# Editing a minibinder against a Pseudomonadota integrase

The binder covers a largely helical surface near the C-terminus of an integrase from Pseudomonadota, along with neighbouring loops and the N-terminal segment of the target chain. This surface mixes nonpolar side chains with histidines, basic residues and exposed backbone.

Target sequence: MKQARVLTEQEQRRLLAVIADTRYAARNRIAFMLSYMGGLRVGEIAALTVGDVLDGQGGVREQIRLSAEITKGGHARTAFVNDRLRKEVERYTAGLNAKQREPERPLLVTQKGKPFTANVLCQLMGGLYKQAGFDGASSHSGRRWFITKLAHSGVSAKVIMTLAGHKHLSTTQRYIDVNDDMLRKAVAVL

Starting design, a 91-residue minibinder: SEDLSEEEREELEKEKAIEFFNAMIAYLKGESDMDEDELEAYADEIVKGINDPNLMNEVLRLYLLAYYGKDSDEEEREKIIKEIREYIKEL

Predicted structure:
Amino acid sequence: MKQARVLTEQEQRRLLAVIADTRYAARNRIAFMLSYMGGLRVGEIAALTVGDVLDGQGGVREQIRLSAEITKGGHARTAFVNDRLRKEVERYTAGLNAKQREPERPLLVTQKGKPFTANVLCQLMGGLYKQAGFDGASSHSGRRWFITKLAHSGVSAKVIMTLAGHKHLSTTQRYIDVNDDMLRKAVAVL
Amino acid sequence: SEDLSEEEREELEKEKAIEFFNAMIAYLKGESDMDEDELEAYADEIVKGINDPNLMNEVLRLYLLAYYGKDSDEEEREKIIKEIREYIKEL
Repeated sequence: MKQARVLTEQEQRRLLAVIADTRYAARNRIAFMLSYMGGLRVGEIAALTVGDVLDGQGGVREQIRLSAEITKGGHARTAFVNDRLRKEVERYTAGLNAKQREPERPLLVTQKGKPFTANVLCQLMGGLYKQAGFDGASSHSGRRWFITKLAHSGVSAKVIMTLAGHKHLSTTQRYIDVNDDMLRKAVAVL
Repeated sequence: SEDLSEEEREELEKEKAIEFFNAMIAYLKGESDMDEDELEAYADEIVKGINDPNLMNEVLRLYLLAYYGKDSDEEEREKIIKEIREYIKEL
């Protein structure tokens, strides 16, 4: 069983302060913000391209399509981008030059300019948690916070499970169709 | 079974949900032998027996809080437990 300590909002502020003092602060920050505000898994974050988050006009997409090839379960899903995450993506991508912004380029790159593997990004995030004093936290912690924050906010369980790509229990499919407007409104509470 | 009145069926659903809620509280307090997979299996069993969509939503929402909040600090776990207890009072 993997541990994934869930940080309080105060602890998240401490984490972000530690990240701000790192050599690759902007890259490190957006990796965590995708986890906390988008509910993305580490492998999904590592696999993102610029075209996944920016449209053909350079605007931040309201939805990030996660193809079946990059998800853990092999099922495509869609993450939704609220105003806070949009601003974070805008800030990060504003620092990229024209070559780095090409749609097929990795959104996040290592110090050597290469795409992250899921394992390398997982270790980077784990190291930053340890540096901030959160030894029990891991690359799963932000997604756990995302889910619990939405659940505390009264967002319907089916909407949360859809946003998170959580395994659906046997009967939940029969009651409510989830649409994009419900998903957009749900993430707005973050 | 099929011979139960709607009222009797609703009461049985509530009784089983309350048993599950108490199991979730024990789980969050570290007073249960259940692991994460066993909690999920229990939730699935309970949801199978629920026809009331409002009850189903609350069972699932509180389950998500327990499942993903188990390793949170004491303050967060106590907040989740309080929320579960308050909902039991409403049933």

All structures and binding outcomes here are computed, and none is measured. Each trial edits the working design, the best binder up to that point. Edited residues always belong to the binder.

## Trial 1: Asn57Asp

Asn57, in helix 3, rests against target Ser156 and hydrogen-bonds to the backbone of target Ala157. Basically, Asn57Asp pushes predicted binding upward, and the edit joins the working design.

Aspartate keeps these contacts and adds a hydrogen bond to Ser156. A target helix begins at Ala157, and the free backbone NH groups at a helix start probably favor a negative charge.

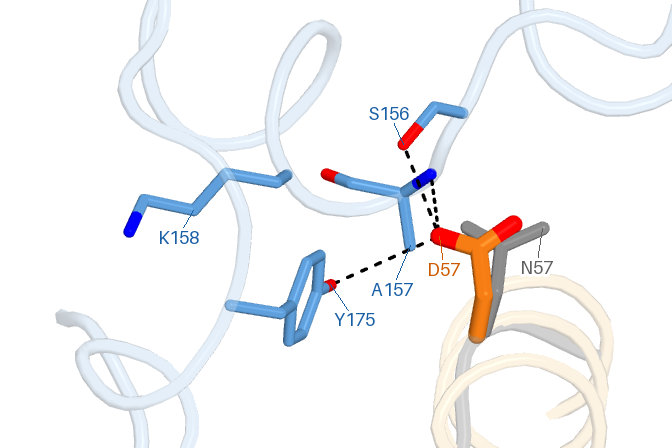
Asn57Asp beside target Ser156, Ala157 and Lys158, with the old side chain gray, the new one orange and target residues blue. Here and below, any dashes link polar atoms that lie close in one sampled model; only those that persist from model to model count as bonds in the text.

## Trial 2: Ile50Phe and Leu64Glu

The backbone of loop residue Ile50 hydrogen-bonds to target Arg174, while Leu64, in helix 3, lies against target Ala157, Ile160 and Met161. Following these edits, the target is predicted to be bound far worse than by the working design, so both are dropped.

The binder adopts a different pose, with Glu64 at target Cys122, Ser139 and His140 and Phe50 making no lasting contact. A charge probably suits the original nonpolar patch poorly, though Phe50 may share the blame.

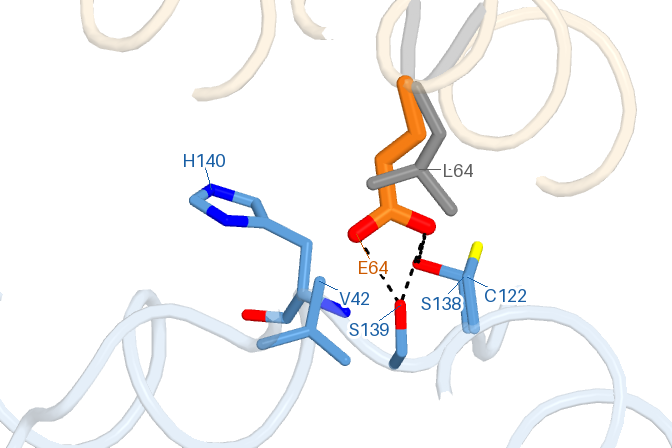
Leu64Glu near target Cys122, Ser139 and His140, with the old binder laid onto the new pose.

## Trial 3: Leu60Trp, Ser72Gln and Asp73Ser

Leu60, in helix 3, contacts target Leu169 and Thr172. In the following loop, Ser72 grazes target Val6, and Asp73 sits near the like charge of target Glu11. The binder bearing these edits falls far below the working design in predicted binding and is set aside.

No reliable pose emerges. Tryptophan may be too bulky for the space leucine fills, but its effect is not isolated.

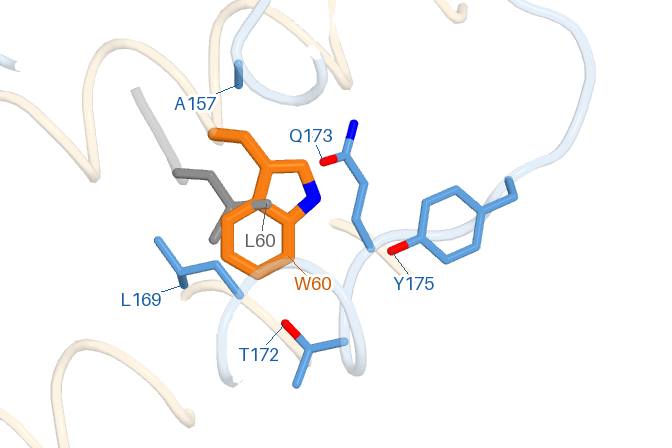
Leu60Trp with target Ala157, Leu169 and Thr172.

## Trial 4: Leu65Glu and Glu76Met

Leu65, in helix 3, covers target Thr148, Ala151 and His152, and Glu76, in helix 4, hydrogen-bonds to that histidine. Computed against the working design, the pair is strongly negative for binding and is discarded.

The binder's placement becomes uncertain. Putting a charge at a nonpolar contact and removing a hydrogen-bond partner could each be costly.

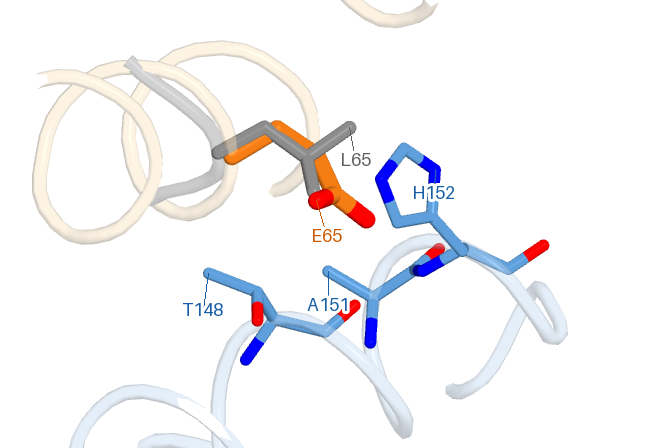
Leu65Glu by target Thr148, Ala151 and His152, with the variant laid onto the earlier pose.

## Trial 5: Asp71His and Ser72Ala

Loop residue Asp71 brushes the target's N-terminal segment and Arg144, and Ser72 brushes target Val6. Basically, these edits leave predicted binding about where it is, and the working design stands.

His71 settles against target Gln3, and Ala72 against Val6. These modest contacts apparently add little.

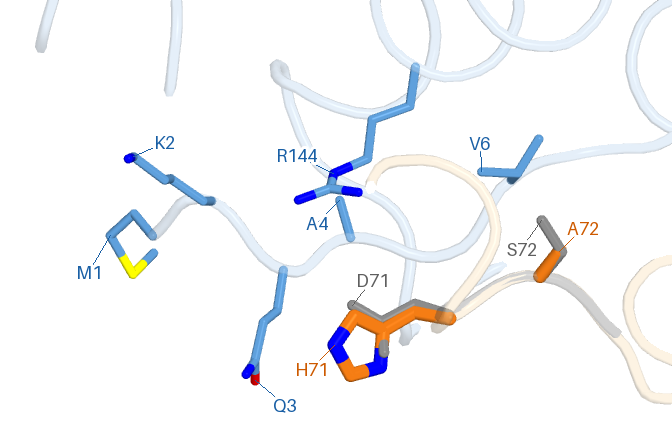
Asp71His and Ser72Ala near target Gln3, Ala4 and Val6.

## Trial 6: Glu76Ile

Glu76 both leans on target His152 and hydrogen-bonds to it. Following Glu76Ile, the target is expected to be bound worse than by the working design, so glutamate stays.

Ile76 only skims target Val6, and binder Lys79 also loses His152. New interactions appear, binder Tyr63 with target His166 and binder Asp73 with target Arg5, but do not compensate. His152 seems to need a polar partner here.

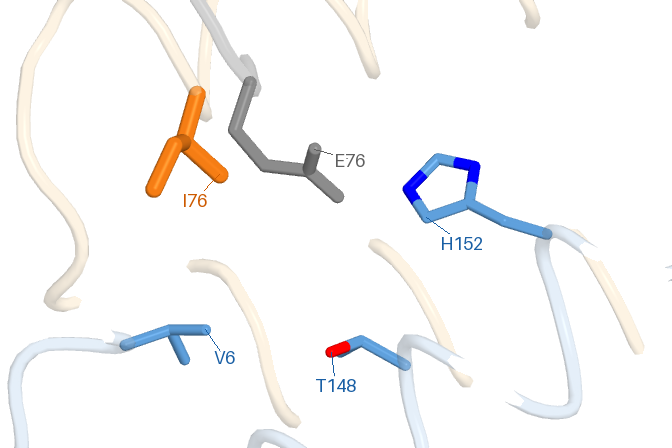
Glu76Ile with target Val6, Thr148 and His152.

## Trial 7: Asp44Gly, Asp57Ser and Arg61Ala

Asp44, in helix 2, touches target Leu169 and hydrogen-bonds to target Ser170. Asp57 bonds to target Ser156 and Ala157, and Arg61, in helix 3, to the backbone of target Ala151. The binder bearing these edits badly underperforms the working design in predicted binding and is rejected.

It has no dependable pose. Each edit shortens a hydrogen-bonding side chain, and glycine may also loosen helix 2.

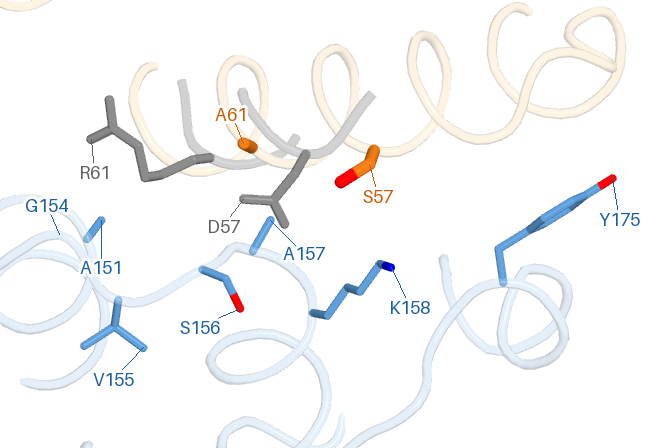
Arg61Ala and Asp57Ser near target Ala151, Ser156 and Ala157.

## Trial 8: Pro53Leu

Pro53, early in helix 3, has no persistent contact with the target. Computed against the working design, Pro53Leu is essentially flat for binding, and proline remains.

Leucine just reaches target Arg174, probably too lightly to matter.

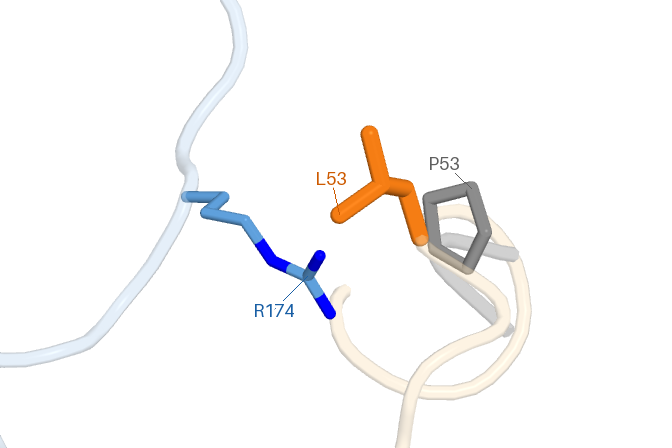
Pro53Leu near target Arg174.

## Trial 9: Asp57Ser

Asp57 hydrogen-bonds to target Ser156 and the backbone of target Ala157. Basically, Asp57Ser pushes predicted binding sharply downward, and aspartate is retained.

Serine makes no stable contact, and binder Leu60 loses target Leu169. Serine is probably too short to reach the helix start as asparagine and aspartate do. This edit alone could account for the loss in trial 7.

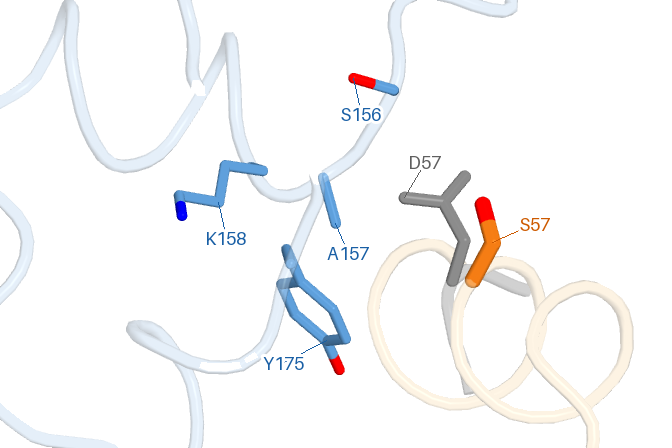
Asp57Ser beside target Ser156, Ala157 and Lys158.

## Trial 10: Asp44Glu and Asp71Tyr

Asp44 contacts target Leu169 and hydrogen-bonds to target Ser170, while Asp71 only skirts the target's N-terminal segment and Arg144. Following these edits, the target is predicted to be bound better than by the working design, and both are carried forward.

Glu44 keeps Leu169 but gives up Ser170. Tyr71 lies against target Gln3 and hydrogen-bonds to it, and its backbone pairs with that of target Val6. Tyrosine may hold this segment better than aspartate or histidine does, although Glu44 could also contribute.

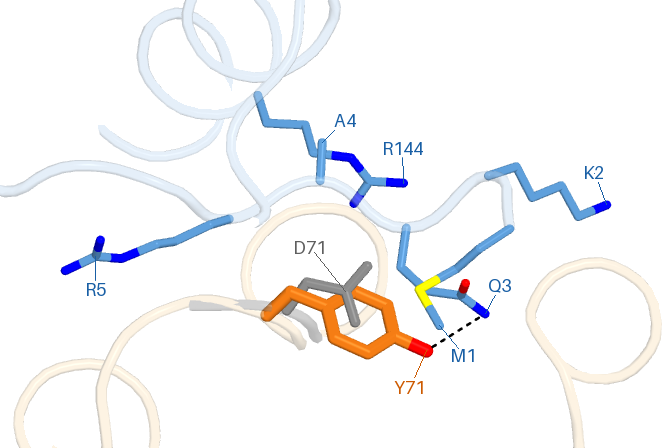
Asp71Tyr near target Gln3, Ala4 and Arg5.

## Trial 11: Glu36Pro, Asp57Ala and Glu76Ile

Glu36, in helix 2, forms a salt bridge with target Arg144. Asp57 bonds to target Ser156 and Ala157, and Glu76 to target His152. The binder bearing these edits trails the working design by a wide margin in predicted binding and is dropped.

No trustworthy pose is found. All three carboxylates are gone, and trials 6 and 9 suggest that the changes at 76 and 57 are each harmful.

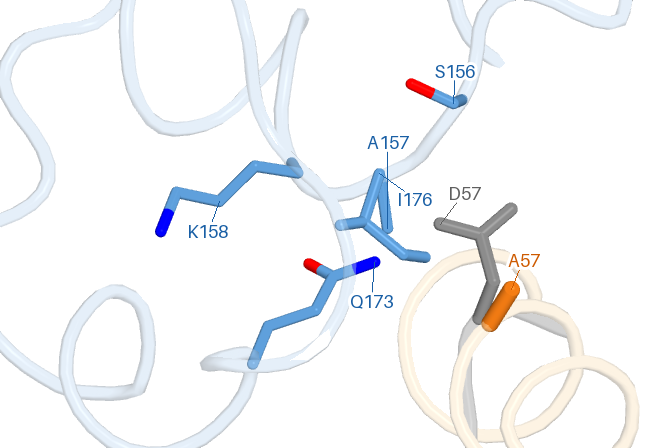
Asp57Ala beside target Ser156, Ala157 and Lys158.

## Trial 12: Lys48Glu and Ile80Thr

Lys48, in helix 2, rests on target Thr171, and Ile80, in helix 4, grazes target His152. Computed against the working design, the pair is about neutral for binding and is not kept.

Glu48 still touches Thr171, suggesting that this contact tolerates either charge. Thr80 gains a hydrogen bond to His152 with no evident benefit.

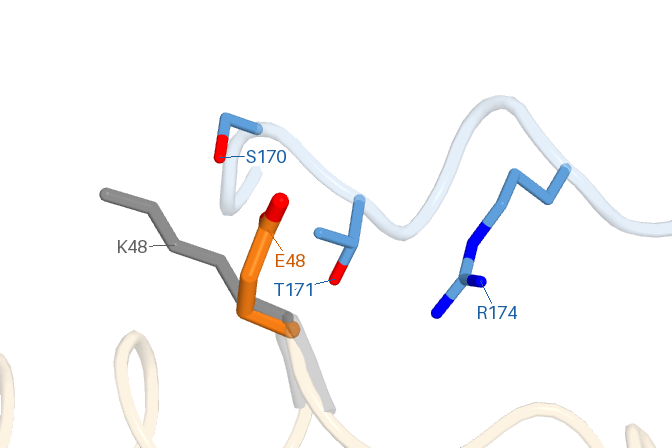
Lys48Glu near target Ser170, Thr171 and Arg174.

## Trial 13: Arg61Ser, Tyr63Gln and Leu64Ile

In helix 3, Arg61 contacts target Ala151 and Gly154, Tyr63 skims target His166, and Leu64 meets target Ala157, Ile160 and Met161. Basically, these edits drive predicted binding far downward, and none is adopted.

The pose is unresolved. Serine probably cannot reach the Ala151 backbone, and isoleucine's branching may fit the patch poorly, but the edits cannot be separated.

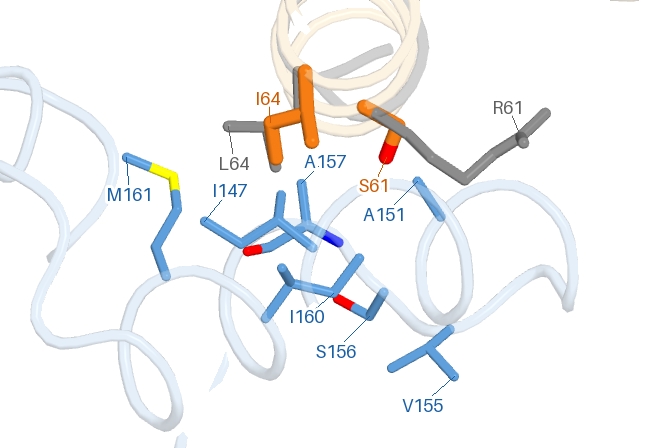
Leu64Ile and Arg61Ser near target Ala151, Ile160 and Met161, with the variant laid onto the earlier pose.

## Trial 14: Glu40Arg, Glu44Arg and Glu76Arg

Glu40, in helix 2, forms a salt bridge with target Lys167. Glu44 touches target Leu169, and Glu76 bonds to target His152. Following these edits, the target is expected to be bound far worse than by the working design, so the glutamates stay.

The model cannot place this binder with confidence. Three charge reversals facing a surface with several basic residues plausibly cause repulsion.

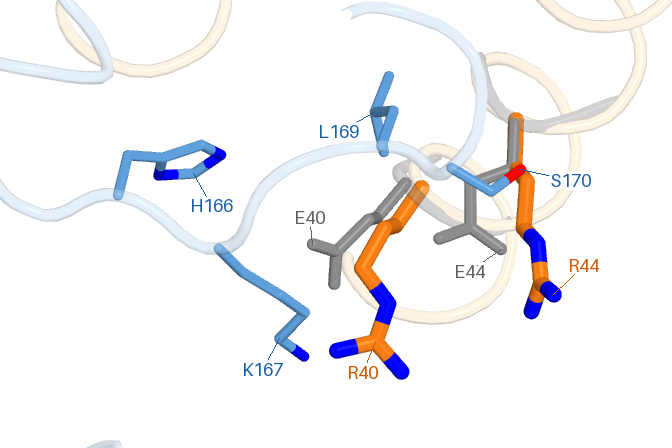
Glu44Arg and Glu40Arg near target Lys167 and Leu169, with the variant laid onto the earlier pose.

## Trial 15: Asp52Asn, Tyr63Phe and Glu83Lys

Loop residue Asp52 has no regular target partner, Tyr63 brushes target His166, and Glu83, in helix 4, hydrogen-bonds to target His152. The binder bearing these edits outperforms the working design in predicted binding and replaces it.

Phe63 nestles against target Leu169, Asn52 still has no partner, and Lys83 only grazes His152. Binder Val47, Asn51 and Met56 gain contacts with target Thr172, Tyr175 and Gln173, respectively. Better nonpolar packing at 63 is a plausible cause, but no edit is isolated.

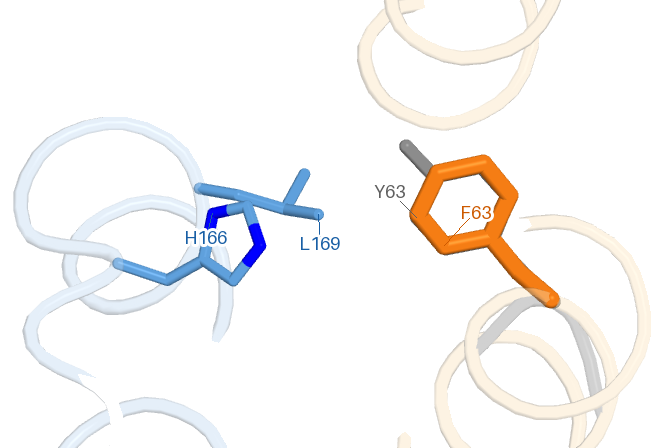
Tyr63Phe with target His166 and Leu169.

## Trial 16: Met56Lys and Tyr71Asp

Met56, in helix 3, lies along target Gln173, Arg174 and Tyr175. Tyr71 contacts target Gln3 and pairs with the backbone of target Val6. Computed against the working design, these edits are negative for binding and are discarded.

Lys56 retains only Gln173, and binder Ile50 and Asn51 lose their backbone bonds to Arg174 and Tyr175. Asp71 touches Gln3 and bonds to target Ala4 but loses Val6. Either weakened region could explain the decline.

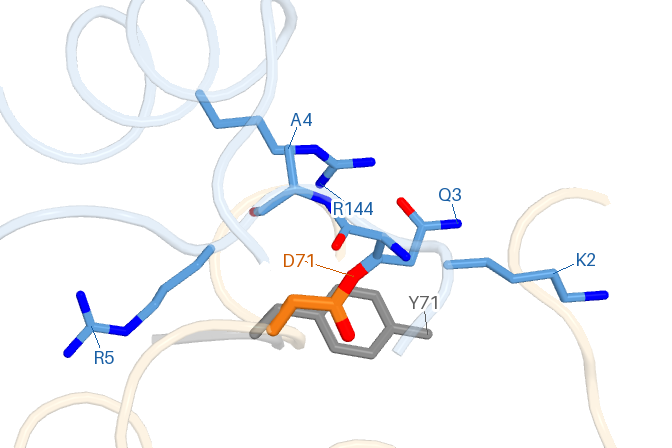
Tyr71Asp near target Gln3, Ala4 and Arg5.

## Trial 17: Asn51Lys

The backbone of loop residue Asn51 hydrogen-bonds to target Tyr175. Basically, Asn51Lys moves predicted binding very little, and asparagine stays.

Lysine only brushes target Arg174 and Tyr175, so the lost bond appears dispensable.

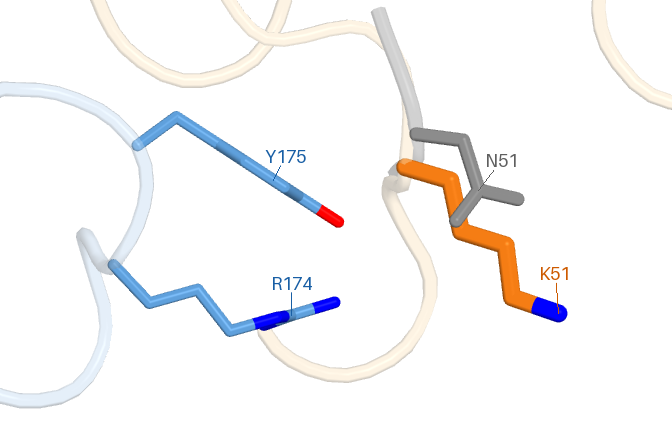
Asn51Lys near target Arg174 and Tyr175.

## Trial 18: Lys16Ala, Leu60Ile and Tyr71Asp

Lys16, in helix 1, has no lasting target contact. Leu60 meets target Leu169 and Gln173, and Tyr71 meets target Gln3 and Val6. Following these edits, the target is predicted to be bound worse than by the working design, which is therefore kept.

Ala16 remains out of contact, Ile60 shifts to target Ala157, and Asp71 merely skims the N-terminal segment. Binder Leu64 loses Ala157, and binder Arg61 trades its bond to target Ala151 for one to target Val155. The recurrence of Tyr71Asp from trial 16 points toward tyrosine mattering, though both trials include other edits.

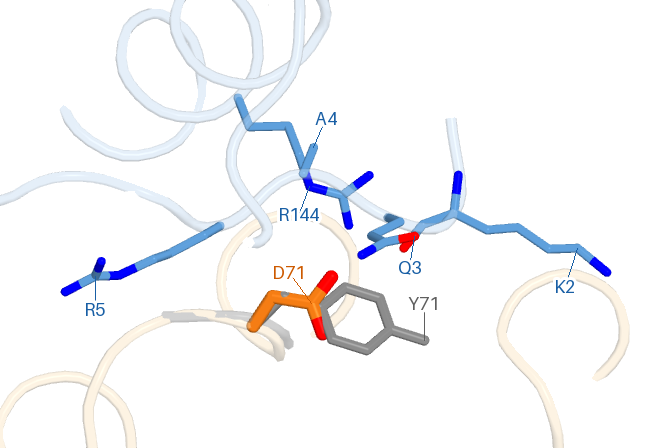
Tyr71Asp near target Lys2, Gln3 and Arg144.

## The final design

The best design comes from trial 15 and carries Asp44Glu, Asp52Asn, Asn57Asp, Tyr63Phe, Asp71Tyr and Glu83Lys. It is predicted to bind far better than the starting design, with a confidently modelled interface.

Final sequence: SEDLSEEEREELEKEKAIEFFNAMIAYLKGESDMDEDELEAYAEEIVKGINNPNLMDEVLRLFLLAYYGKYSDEEEREKIIKKIREYIKEL

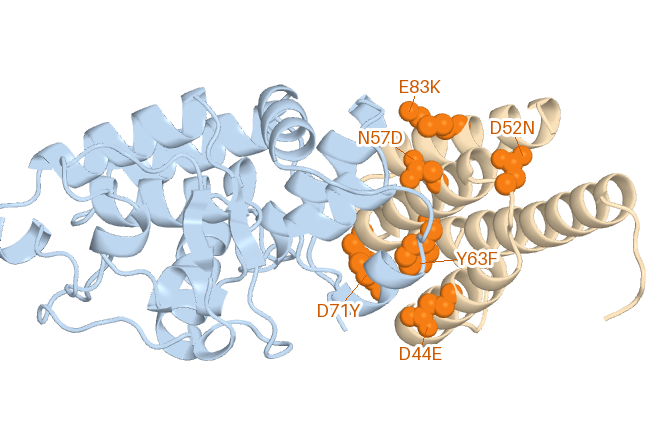
The final complex, with the target pale blue, the binder pale orange and side chains that differ from the start as orange spheres.

## What this target wants from a binder

The predictions favor an interface carried by binder helix 3. The clearest preferences, each tested by a single edit, are aspartate at 57, facing the target helix start at Ser156 to Lys158, and glutamate at 76, facing target His152.

Evidence from combined edits favors leucines at 60, 64 and 65, covering target Leu169, the Ile160 and Met161 patch, and Ala151, respectively. It also supports Arg61 reaching the target Ala151 backbone, Phe63 against target Leu169, Met56 along target Gln173 to Tyr175, and Tyr71 at the target's N-terminal segment. Binder Tyr68 contacts target Arg144, Ile147 and His166 but is never varied.

The predictions disfavor short side chains at 57 and 61, nonpolar ones at 76, charged or reshaped replacements for the leucines, and swapping the glutamates at 40, 44 and 76 together for arginine. The substitutions tried at binder positions 48, 51, 53 and 80 change predicted binding little.